# Mutating a helical minibinder against a fungal rhodanese domain

The surface covered by the binder ran from a largely nonpolar helix face, across a neighbouring strand, to a set of mostly polar loops. It belonged to a rhodanese domain-containing protein from Pezizomycotina. The binder was a 64-residue miniprotein with two helices and an acidic C-terminal tail.

Target sequence: MTTPPTTTTTQTSTEKDAKEQPWHAFFPAPRTTHPKVVKREDVLAMLKSGTTDRPGRDFLLVDVRRNDHEGGTIRSSLNLPAQSLYHGIPTLYALATAASVPLVVFYCGSCNGRGPRAAGWFADYIDDQARTRTQDSTDGETAPQVQQVQMQSAILEGGIKGWVAGGEEYVKLVDGFEREVWEKTKTTK

Starting binder: DDDEDDYYKIREQIAEAIVKIAKKLKKAKDEDDREEIYKQLQKALKEFKDFMQKLMEDDDDDDD

A model of the two together, with the target as the first chain:
């Protein structure tokens, strides 16, 4: 006669402190955690070229703020809030591909959360598309093409707060600029 | 389930309109035409954003 085993309930509780989850908890974390960084000076130079054909040809600038477009947005920005962007990544990729745009630059307020996450999602999608083409090409000497590397996902270092802090040259390229908004943000976290 | 198909169909239609504008943008050579088409692209993306946000109920206090 074998004695029945003692039933021991050993439950490894995962973290239960997630009552108030951040907005991004409903989406996968990006695999790319350190996207390319573009400095405000480089974006300024692209915008100061004096033509509107630079946006939509050489780069796209994506403002991922949702309720904080207050104070204005950098000239030529496309507004795609990060909170609703995840499922729109394929559309943004298709847009950039159709326009042959090699660089998509994301920004938020300070670019420490929403911007890097959005850029990470986009970078991952670029990589996934390259991998899908490799699979469709089947076995053999198929390698990712330089064209997939040609489209890059990046963040604007410092976000729009860093942009405005650059002074008059940067501020004059903020559409709908409201100085009072930015002075208030200097006093808050 | 028909409502889910309608959602994805509408999203796809908006995305197709965006891609069509992007193709026009690539083909345009006149700077005034390109500026006008880019404004059309911005407007189409605003419609896409509004569609996506209308289907989400979120309170966002993220400031980064």
């Amino acid at each position: 006669m074998t004695t029945p085993p003692t039933t021991t309930t050993t439950q490894t509780s995962t973290e239960k402190d997630a009552k108030e989850q951040p907005w991004h908890a409903f989406f996968p974390a990006p695999r790319t955690t350190h996207p390319k960084v573009v400095k405000r000076e480089d974006v300024l130079a692209m915008l100061k070229s004096g033509t509107t054909d630079r946006p939509g040809r050489d780069f796209l600038l994506v403002d991922v703020r949702r309720n904080d477009h207050e104070g204005g947005t950098i000239r030529s920005s496309l507004n795609l809030p990060a909170q609703s962007l995840y499922h729109g990544i394929p559309t943004l990729y298709a847009l950039a591909t159709a326009a042959s745009v090699p660089l998509v630059v994301f920004y938020c307020g300070s670019c420490n959360g929403r911007g890097p996450r959005a850029a990470g999602w986009f970078a991952d999608y670029i990589d996934d598309q390259a991998r899908t083409r490799t699979q469709d090409s089947t076995d053999g000497e198929t390698a990712p093409q330089v064209q997939q590397v040609q489209m890059q996902s990046a963040i604007l270092e410092g976000g729009i707060k860093g942009w405005v802090a650059g002074g008059e040259e940067y501020v004059k390229l903020v559409d709908g600029f409201e100085r009072e908004v930015w002075e208030k943000t200097k006093t808050t976290k | 389930d028909d409502d889910e198909d309608d959602y994805y169909k509408i999203r796809e239609q908006i995305a197709e309109a965006i891609v069509k504008i992007a193709k026009k943008l690539k083909k345009a050579k006149d700077e005034d035409d390109r500026e006008e088409i880019y404004k059309q692209l911005q407007k189409a993306l605003k419609e896409f954003k509004d569609f996506m946000q209308k289907l989400m109920e979120d309170d966002d206090d993220d400031d980064d």

Nothing was measured in the laboratory; all structures and effects on binding were computed predictions.

In the starting model, binder helix 1 lay along the target helix bearing T91, A94, L95, A98 and A99. Helix 2 crossed target S76 to P81 and continued past H87 and G88, and the tail reached target R66 and R114. All mutations were in the binder, and each variant was made from and compared with the baseline, the best design up to that point.

## 1. A22G/K23R/K49E

A22G/K23R/K49E was predicted to be harmless, but offered no gain and was not kept. In helix 1, glycine only grazed target L95 and A98, where A22 had rested, and R23 was as peripheral as K23. In helix 2, E49 stayed against target N79 and P81 but lost the lysine's hydrogen bond to N79, suggesting that neither this bond nor the positive charge was essential.

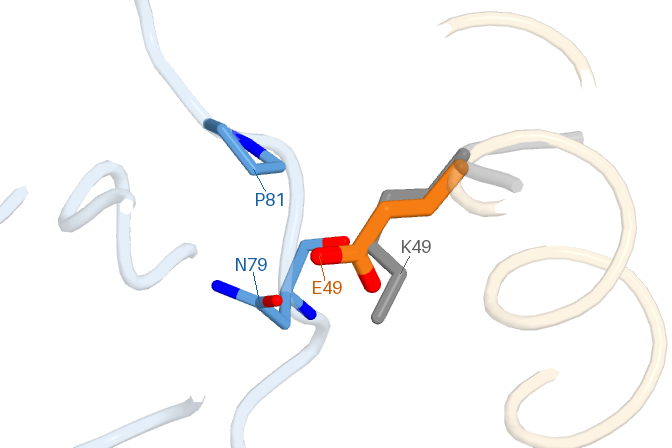
Close-up of K49E with target N79 and P81, showing the old side chain in gray, the new one in orange and target residues in blue. The close-ups each come from a single predicted structure, whose polar contacts are dashed; some don't hold up in repeat predictions, and the text doesn't count them.

## 2. A15I

On its own, A15I was predicted to be harmful and was discarded. Isoleucine met target T91 from helix 1 just as alanine had, while binder R34 came near the like-charged target R54. The contacts did not clearly explain the decline, although a branched side chain may have fitted less comfortably between the helices.

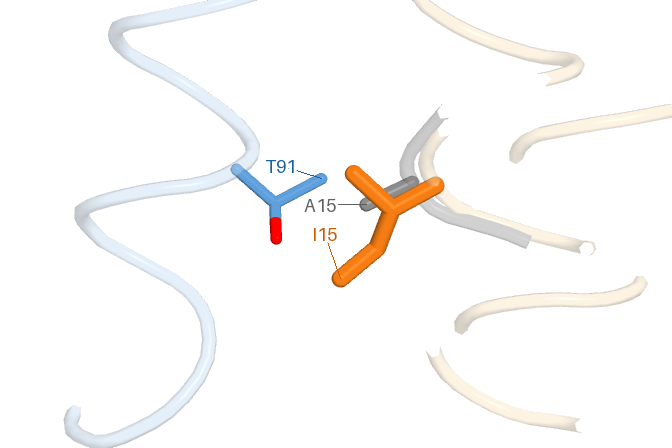
Close-up of A15I beside target T91.

## 3. Y38L/M52S/Q53D

The helix 2 variant Y38L/M52S/Q53D was also predicted to be harmful and was set aside. Y38 had spread over target P55, G56, S76 and L78 and hydrogen-bonded to the S76 backbone. Leucine, shorter and without a hydroxyl, kept only the packing against S76 and L78. S52 lost methionine's contact with target H87, position 53 remained marginal, and the binder shifted. Lost coverage was a plausible cause, but no single mutation could be blamed.

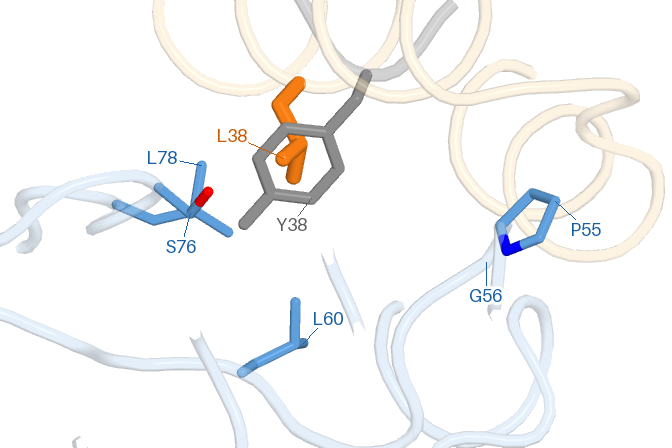
Close-up of Y38L with target P55, G56, L60, S76 and L78.

## 4. D63Q

D63Q was predicted to be neutral, so the baseline stood. Aspartate and glutamine at this tail position both merely brushed target R114, and the negative charge appeared to contribute little.

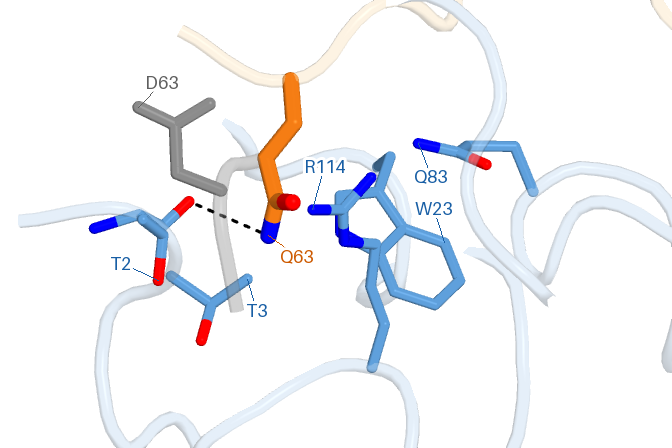
Close-up of D63Q with target T2, T3, W23, Q83 and R114, the old binder laid onto the new pose.

## 5. K49W

The substitution K49W was predicted to be harmless and was not adopted. Tryptophan gave up the contact with target N79, covered target L80, P81, S84, L85 and G88, and hydrogen-bonded to the P81 backbone. Meanwhile, binder A22, L41 and L45 lost contact with target A98, L95 and L80, respectively. The ring's extra coverage may have been offset by looser packing elsewhere.

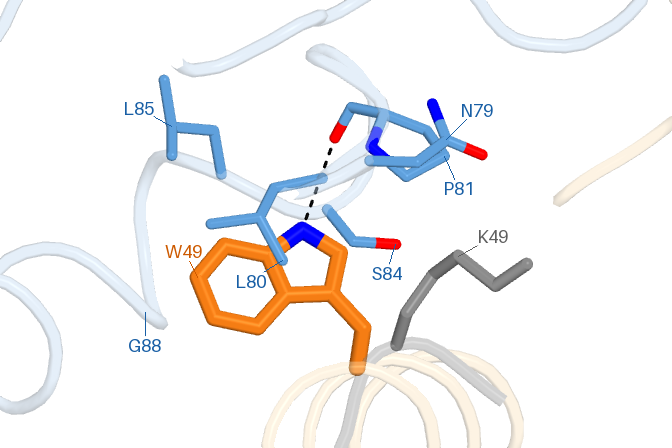
Close-up of K49W among target N79, L80, P81, S84, L85 and G88.

## 6. A22M/F48Y/K49D

A22M/F48Y/K49D was predicted to be severely harmful and was dropped. The complex could not be modelled with confidence, leaving no new contacts to interpret. Methionine added bulk where A22 had met target L95 and A98, tyrosine added a hydroxyl to the ring lying on target G88 and T91, and aspartate reversed the charge beside target N79. Crowding or burial of a polar group could have been responsible.

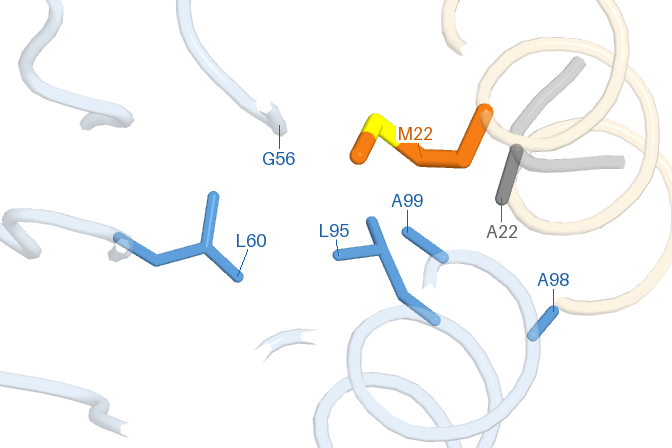
Close-up of A22M with target G56, L60, L95, A98 and A99.

## 7. D58T/D60E/D62V

In the tail, D58T/D60E/D62V was predicted to be helpful, and it became the baseline. D58 had skimmed target R66, D60 had contacted target R66 and hydrogen-bonded to Q83, and D62 had lain against target R114. Afterwards, T58 and V62 had no persistent partner and E60 only grazed target W23. These contacts did not account for the gain. Reduced charge repulsion within the tail was one possibility, but the mutations were not tested separately.

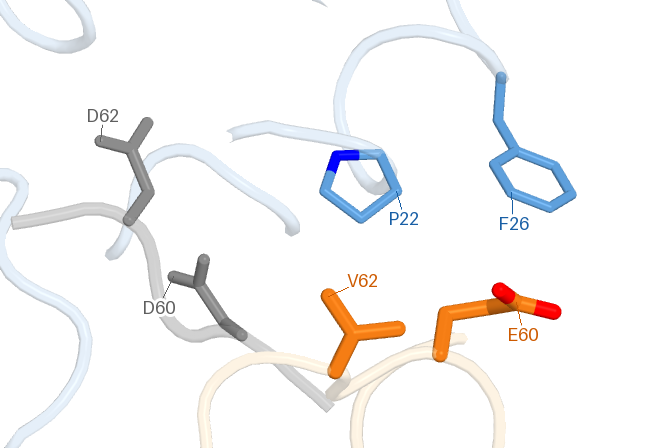
Close-up of D60E and D62V with target P22 and F26, the old binder laid onto the new pose.

## 8. L25V/Q42L/L45M

The prediction for L25V/Q42L/L45M was strongly harmful, and the variant was rejected. In helix 1, the shorter V25 no longer reached target G56, and nearby A22 lost target A98. In helix 2, L42 stayed in slight contact with target S77 and L78 but had no amide for hydrogen bonding. M45 added target L80 to leucine's partners, L78 and L95. The individual effects could not be separated from this variant alone.

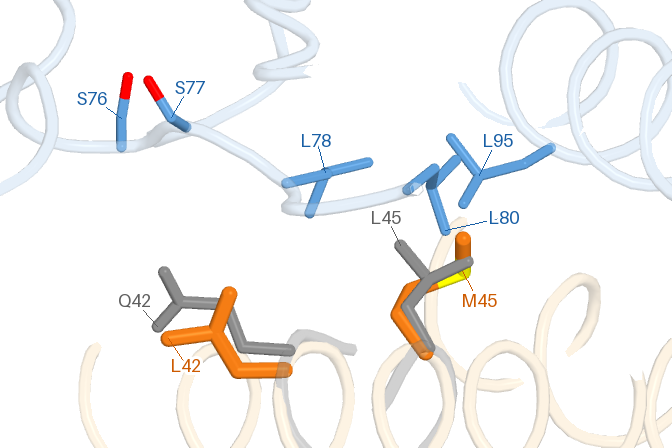
Close-up of L45M and Q42L with target S76, S77, L78, L80 and L95.

## 9. A15Y

A15Y alone was predicted to be very harmful and was not retained. Alanine had sat against target T91, whereas the tyrosine variant gave no reliable binding arrangement. Together with A15I, this suggested that rigid or branched bulk was hard to accommodate at this point on helix 1.

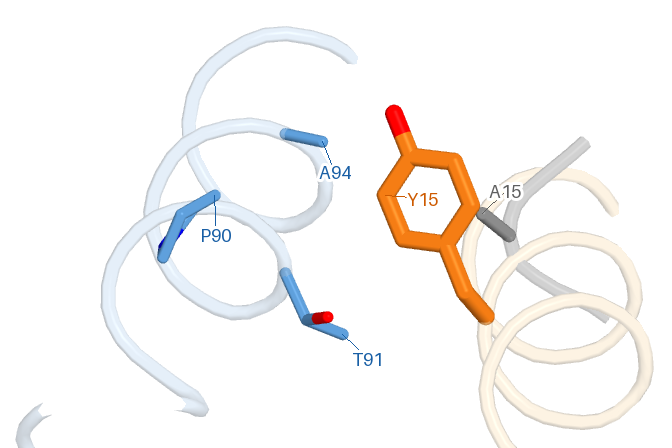
Close-up of A15Y with target P90, T91 and A94.

## 10. A15R/L45W/F48R

Taken together, A15R/L45W/F48R was predicted to be harmless, which left the baseline in place. R15 only skimmed target P90 and T91, perhaps because its flexible chain could bend away. W45 exchanged target L78 and L95 for L80, L85, G88, T91 and L92. R48 kept phenylalanine's contact with target T91 and hydrogen-bonded to the target H87 backbone. The binder shifted, apparently finding a different but comparable fit.

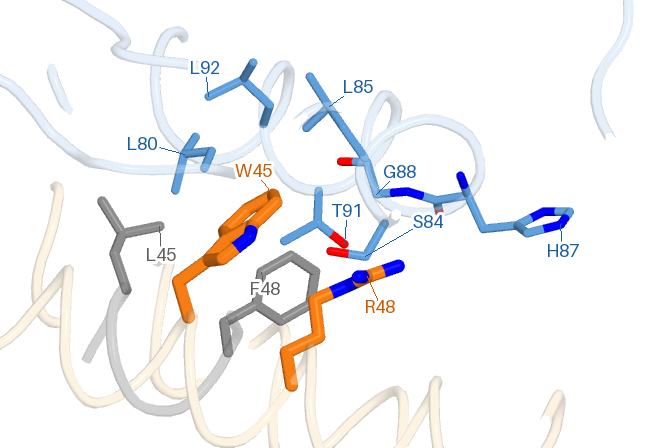
Close-up of L45W and F48R with target L80, S84, L85, H87, G88, T91 and L92.

## 11. A15L/K26E/F48L

A15L/K26E/F48L was predicted to be highly harmful and was abandoned. No dependable model of the complex emerged. The variant enlarged the residue facing target T91, removed the aromatic ring over target G88, and reversed the charge of K26, which had lain against target A99 and hydrogen-bonded to S100. Any of these changes could have contributed.

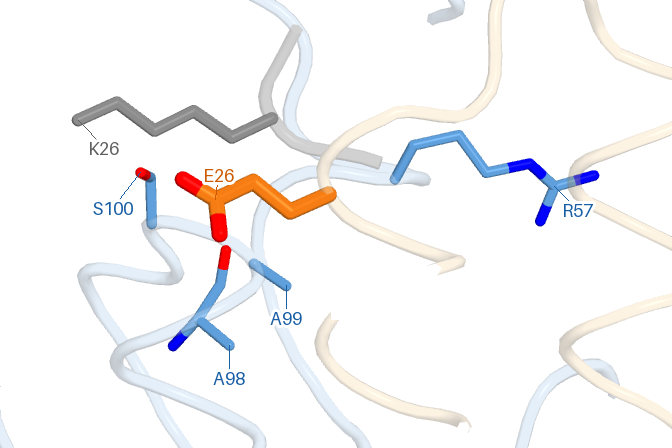
Close-up of K26E with target R57, A98, A99 and S100.

## 12. L45M

By itself, L45M was predicted to be helpful and was carried forward with the tail mutations. Methionine kept leucine's contacts with target L78 and L95 and also reached L80, while binder Q53 settled against target P81. A longer, flexible nonpolar chain probably suited this leucine cluster. The decline in variant 8 therefore seemed to stem from L25V, Q42L or their combination with M45.

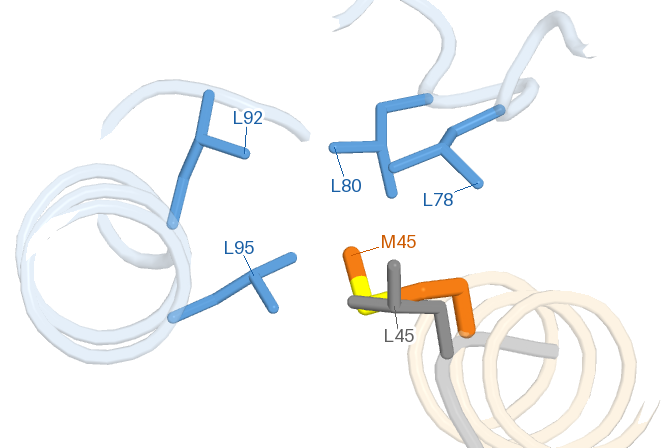
Close-up of L45M among target L78, L80, L92 and L95.

## 13. Y38M/K49W/M52S

Y38M/K49W/M52S was predicted to be strongly harmful, and the baseline was retained. M38 touched target L60 and L78 but lost tyrosine's contacts with P55, G56 and S76, including the backbone hydrogen bond. W49 lay against target P81 and S84 instead of N79 and P81, S52 lost target H87, and the binder shifted. Because K49W had been tolerated earlier, positions 38 and 52 were the likelier causes. As in variant 3, they changed together and could not be told apart.

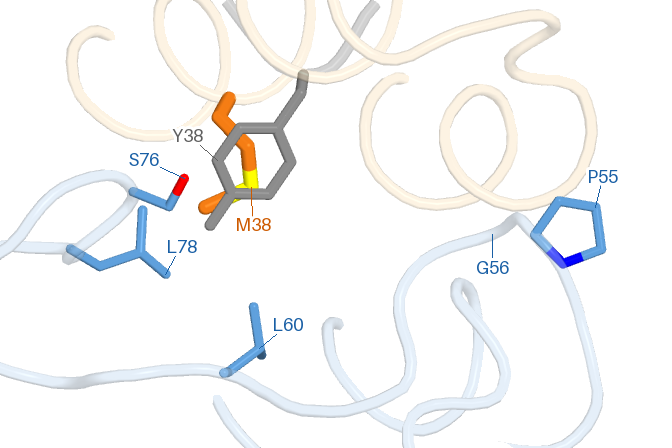
Close-up of Y38M with target P55, G56, L60, S76 and L78.

## 14. I18A

The helix 1 mutation I18A was predicted to be harmful and was not kept. Isoleucine had rested on target L95. Alanine touched both target A94 and L95, but with the binder in a different orientation. The larger nonpolar side chain may have been needed to hold the original spacing between the helices.

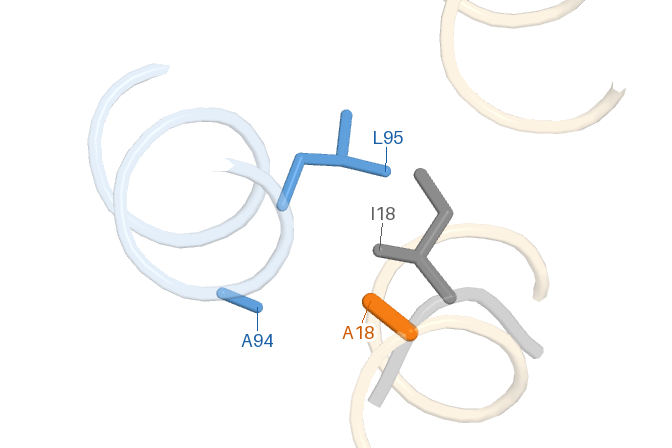
Close-up of I18A with target A94 and L95, the old binder laid onto the new pose.

## 15. F48R

Without accompanying mutations, F48R was predicted to be severely harmful and was discarded. Phenylalanine had covered target L80, G88 and T91. Arginine hydrogen-bonded to the target H87 backbone but lost L80, and as the binder shifted, A15, A22 and L25 lost target T91, A99 and G56, respectively. R48 had been tolerated in variant 10, possibly because W45 supplied aromatic packing over the same patch.

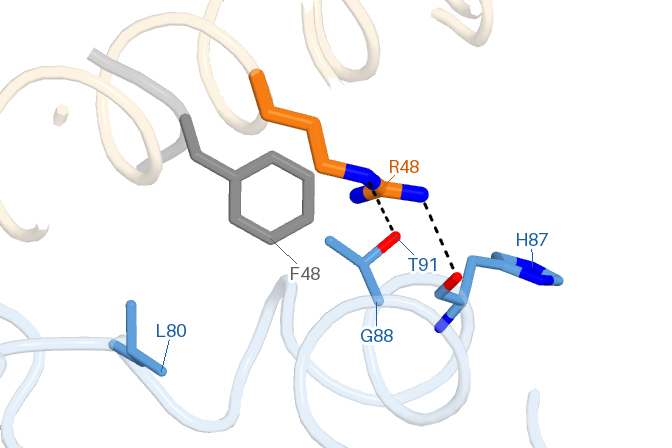
Close-up of F48R with target L80, H87, G88 and T91.

## 16. M56Q

M56Q was predicted to be harmless, with no advantage over the baseline, and was not adopted. Near the end of helix 2, glutamine kept methionine's contact with target S84 but lost target F27. That nonpolar contact at the rim appeared dispensable.

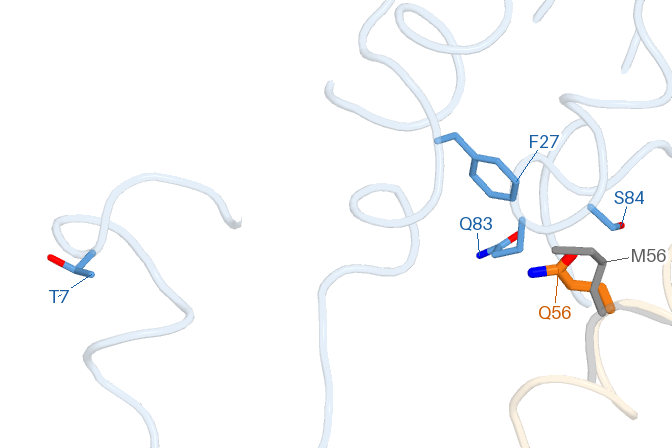
Close-up of M56Q with target T7, F27, Q83 and S84.

## 17. D3S/Y7I/A22V

For D3S/Y7I/A22V, all in helix 1, the predicted effect was very harmful, and the variant was rejected. Positions 3 and 7 had no lasting target contact before or after. V22 kept target A98 and A99 but lost L95. Binder L25 lost target G56, and K26 left target A99 and S100 to hydrogen-bond with the A98 backbone. Valine may have wedged the helices apart, consistent with tolerance of glycine here, although the distant mutations could have affected the binder's fold.

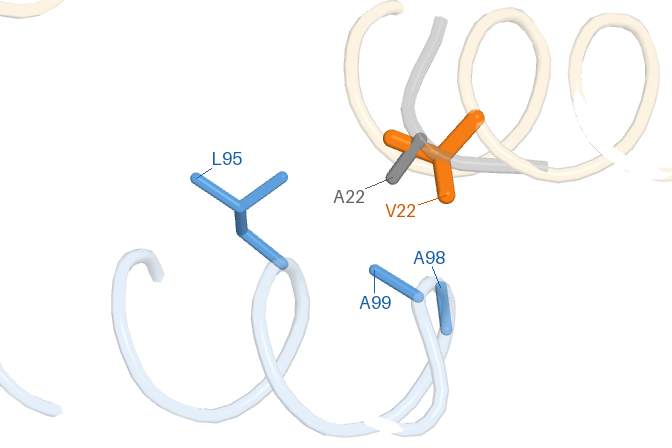
Close-up of A22V with target L95, A98 and A99.

## 18. D3E/D61A/D64Q

D3E/D61A/D64Q was predicted to be neutral, leaving the baseline unchanged. Position 3 remained away from the target. In the tail, A61 lost aspartate's hydrogen bond to target N67, and Q64 lost faint contacts with the target region from C108 to R114. These interactions seemed to add little.

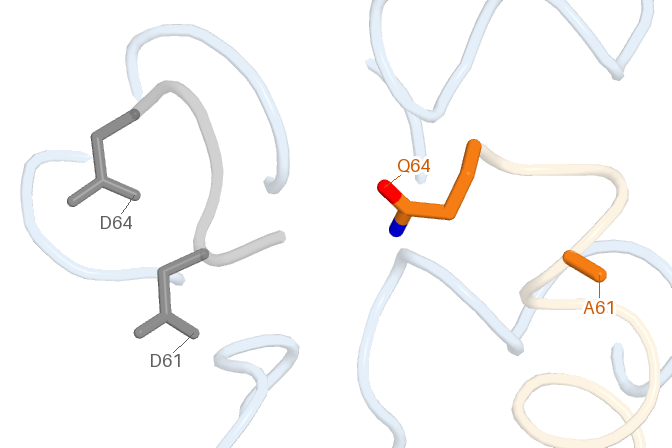
Close-up of D64Q and D61A, the old binder laid onto the new pose, with no target residue near enough to be drawn.

## The best design

Variant 12, carrying L45M/D58T/D60E/D62V, was the best overall. It was predicted to improve on the starting binder, and its interface was modelled with confidence.

Final binder: DDDEDDYYKIREQIAEAIVKIAKKLKKAKDEDDREEIYKQLQKAMKEFKDFMQKLMETDEDVDD

In this model, the tail lay along target W23, R66, N67, Q83 and R114, with a salt bridge between binder D59 and target R66. The mutated tail residues had shown almost no contact in variant 7, so their placement remained uncertain.

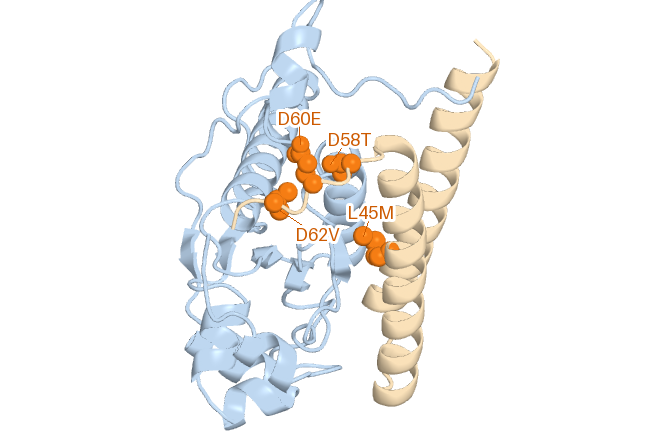
The whole final complex, with the target in pale blue, the binder in pale orange and side chains that differ from the start as orange spheres.

## What the target favored

The predictions favored a nonpolar core on target L78, L80 and L95. Binder M45 bridged these leucines, I18 supplied bulk against L95, and F48 covered target L80, G88 and T91. Single mutations supported all three choices. Where helix 1 ran close to the target helix, alanine was favored at binder position 15 and, on evidence from combined mutations, a small residue at 22.

Around this core, the predictions favored keeping binder Y38, with its ring on target P55 and G56 and its hydrogen bond to the S76 backbone. Binder L25, K26, Q42 and M52 also appeared worth keeping, although none of these positions was tested alone. Positions 49, 56, 61, 63 and 64 tolerated substitution, and the tail fared better with T58, E60 and V62 together than with aspartates.

The changes to avoid were branched or aromatic bulk at 15, enlargement at 22, truncation at 18, and arginine at 48 without compensating packing. Added contacts or hydrogen bonds did not by themselves improve predicted binding, particularly when the helices lost their fit elsewhere.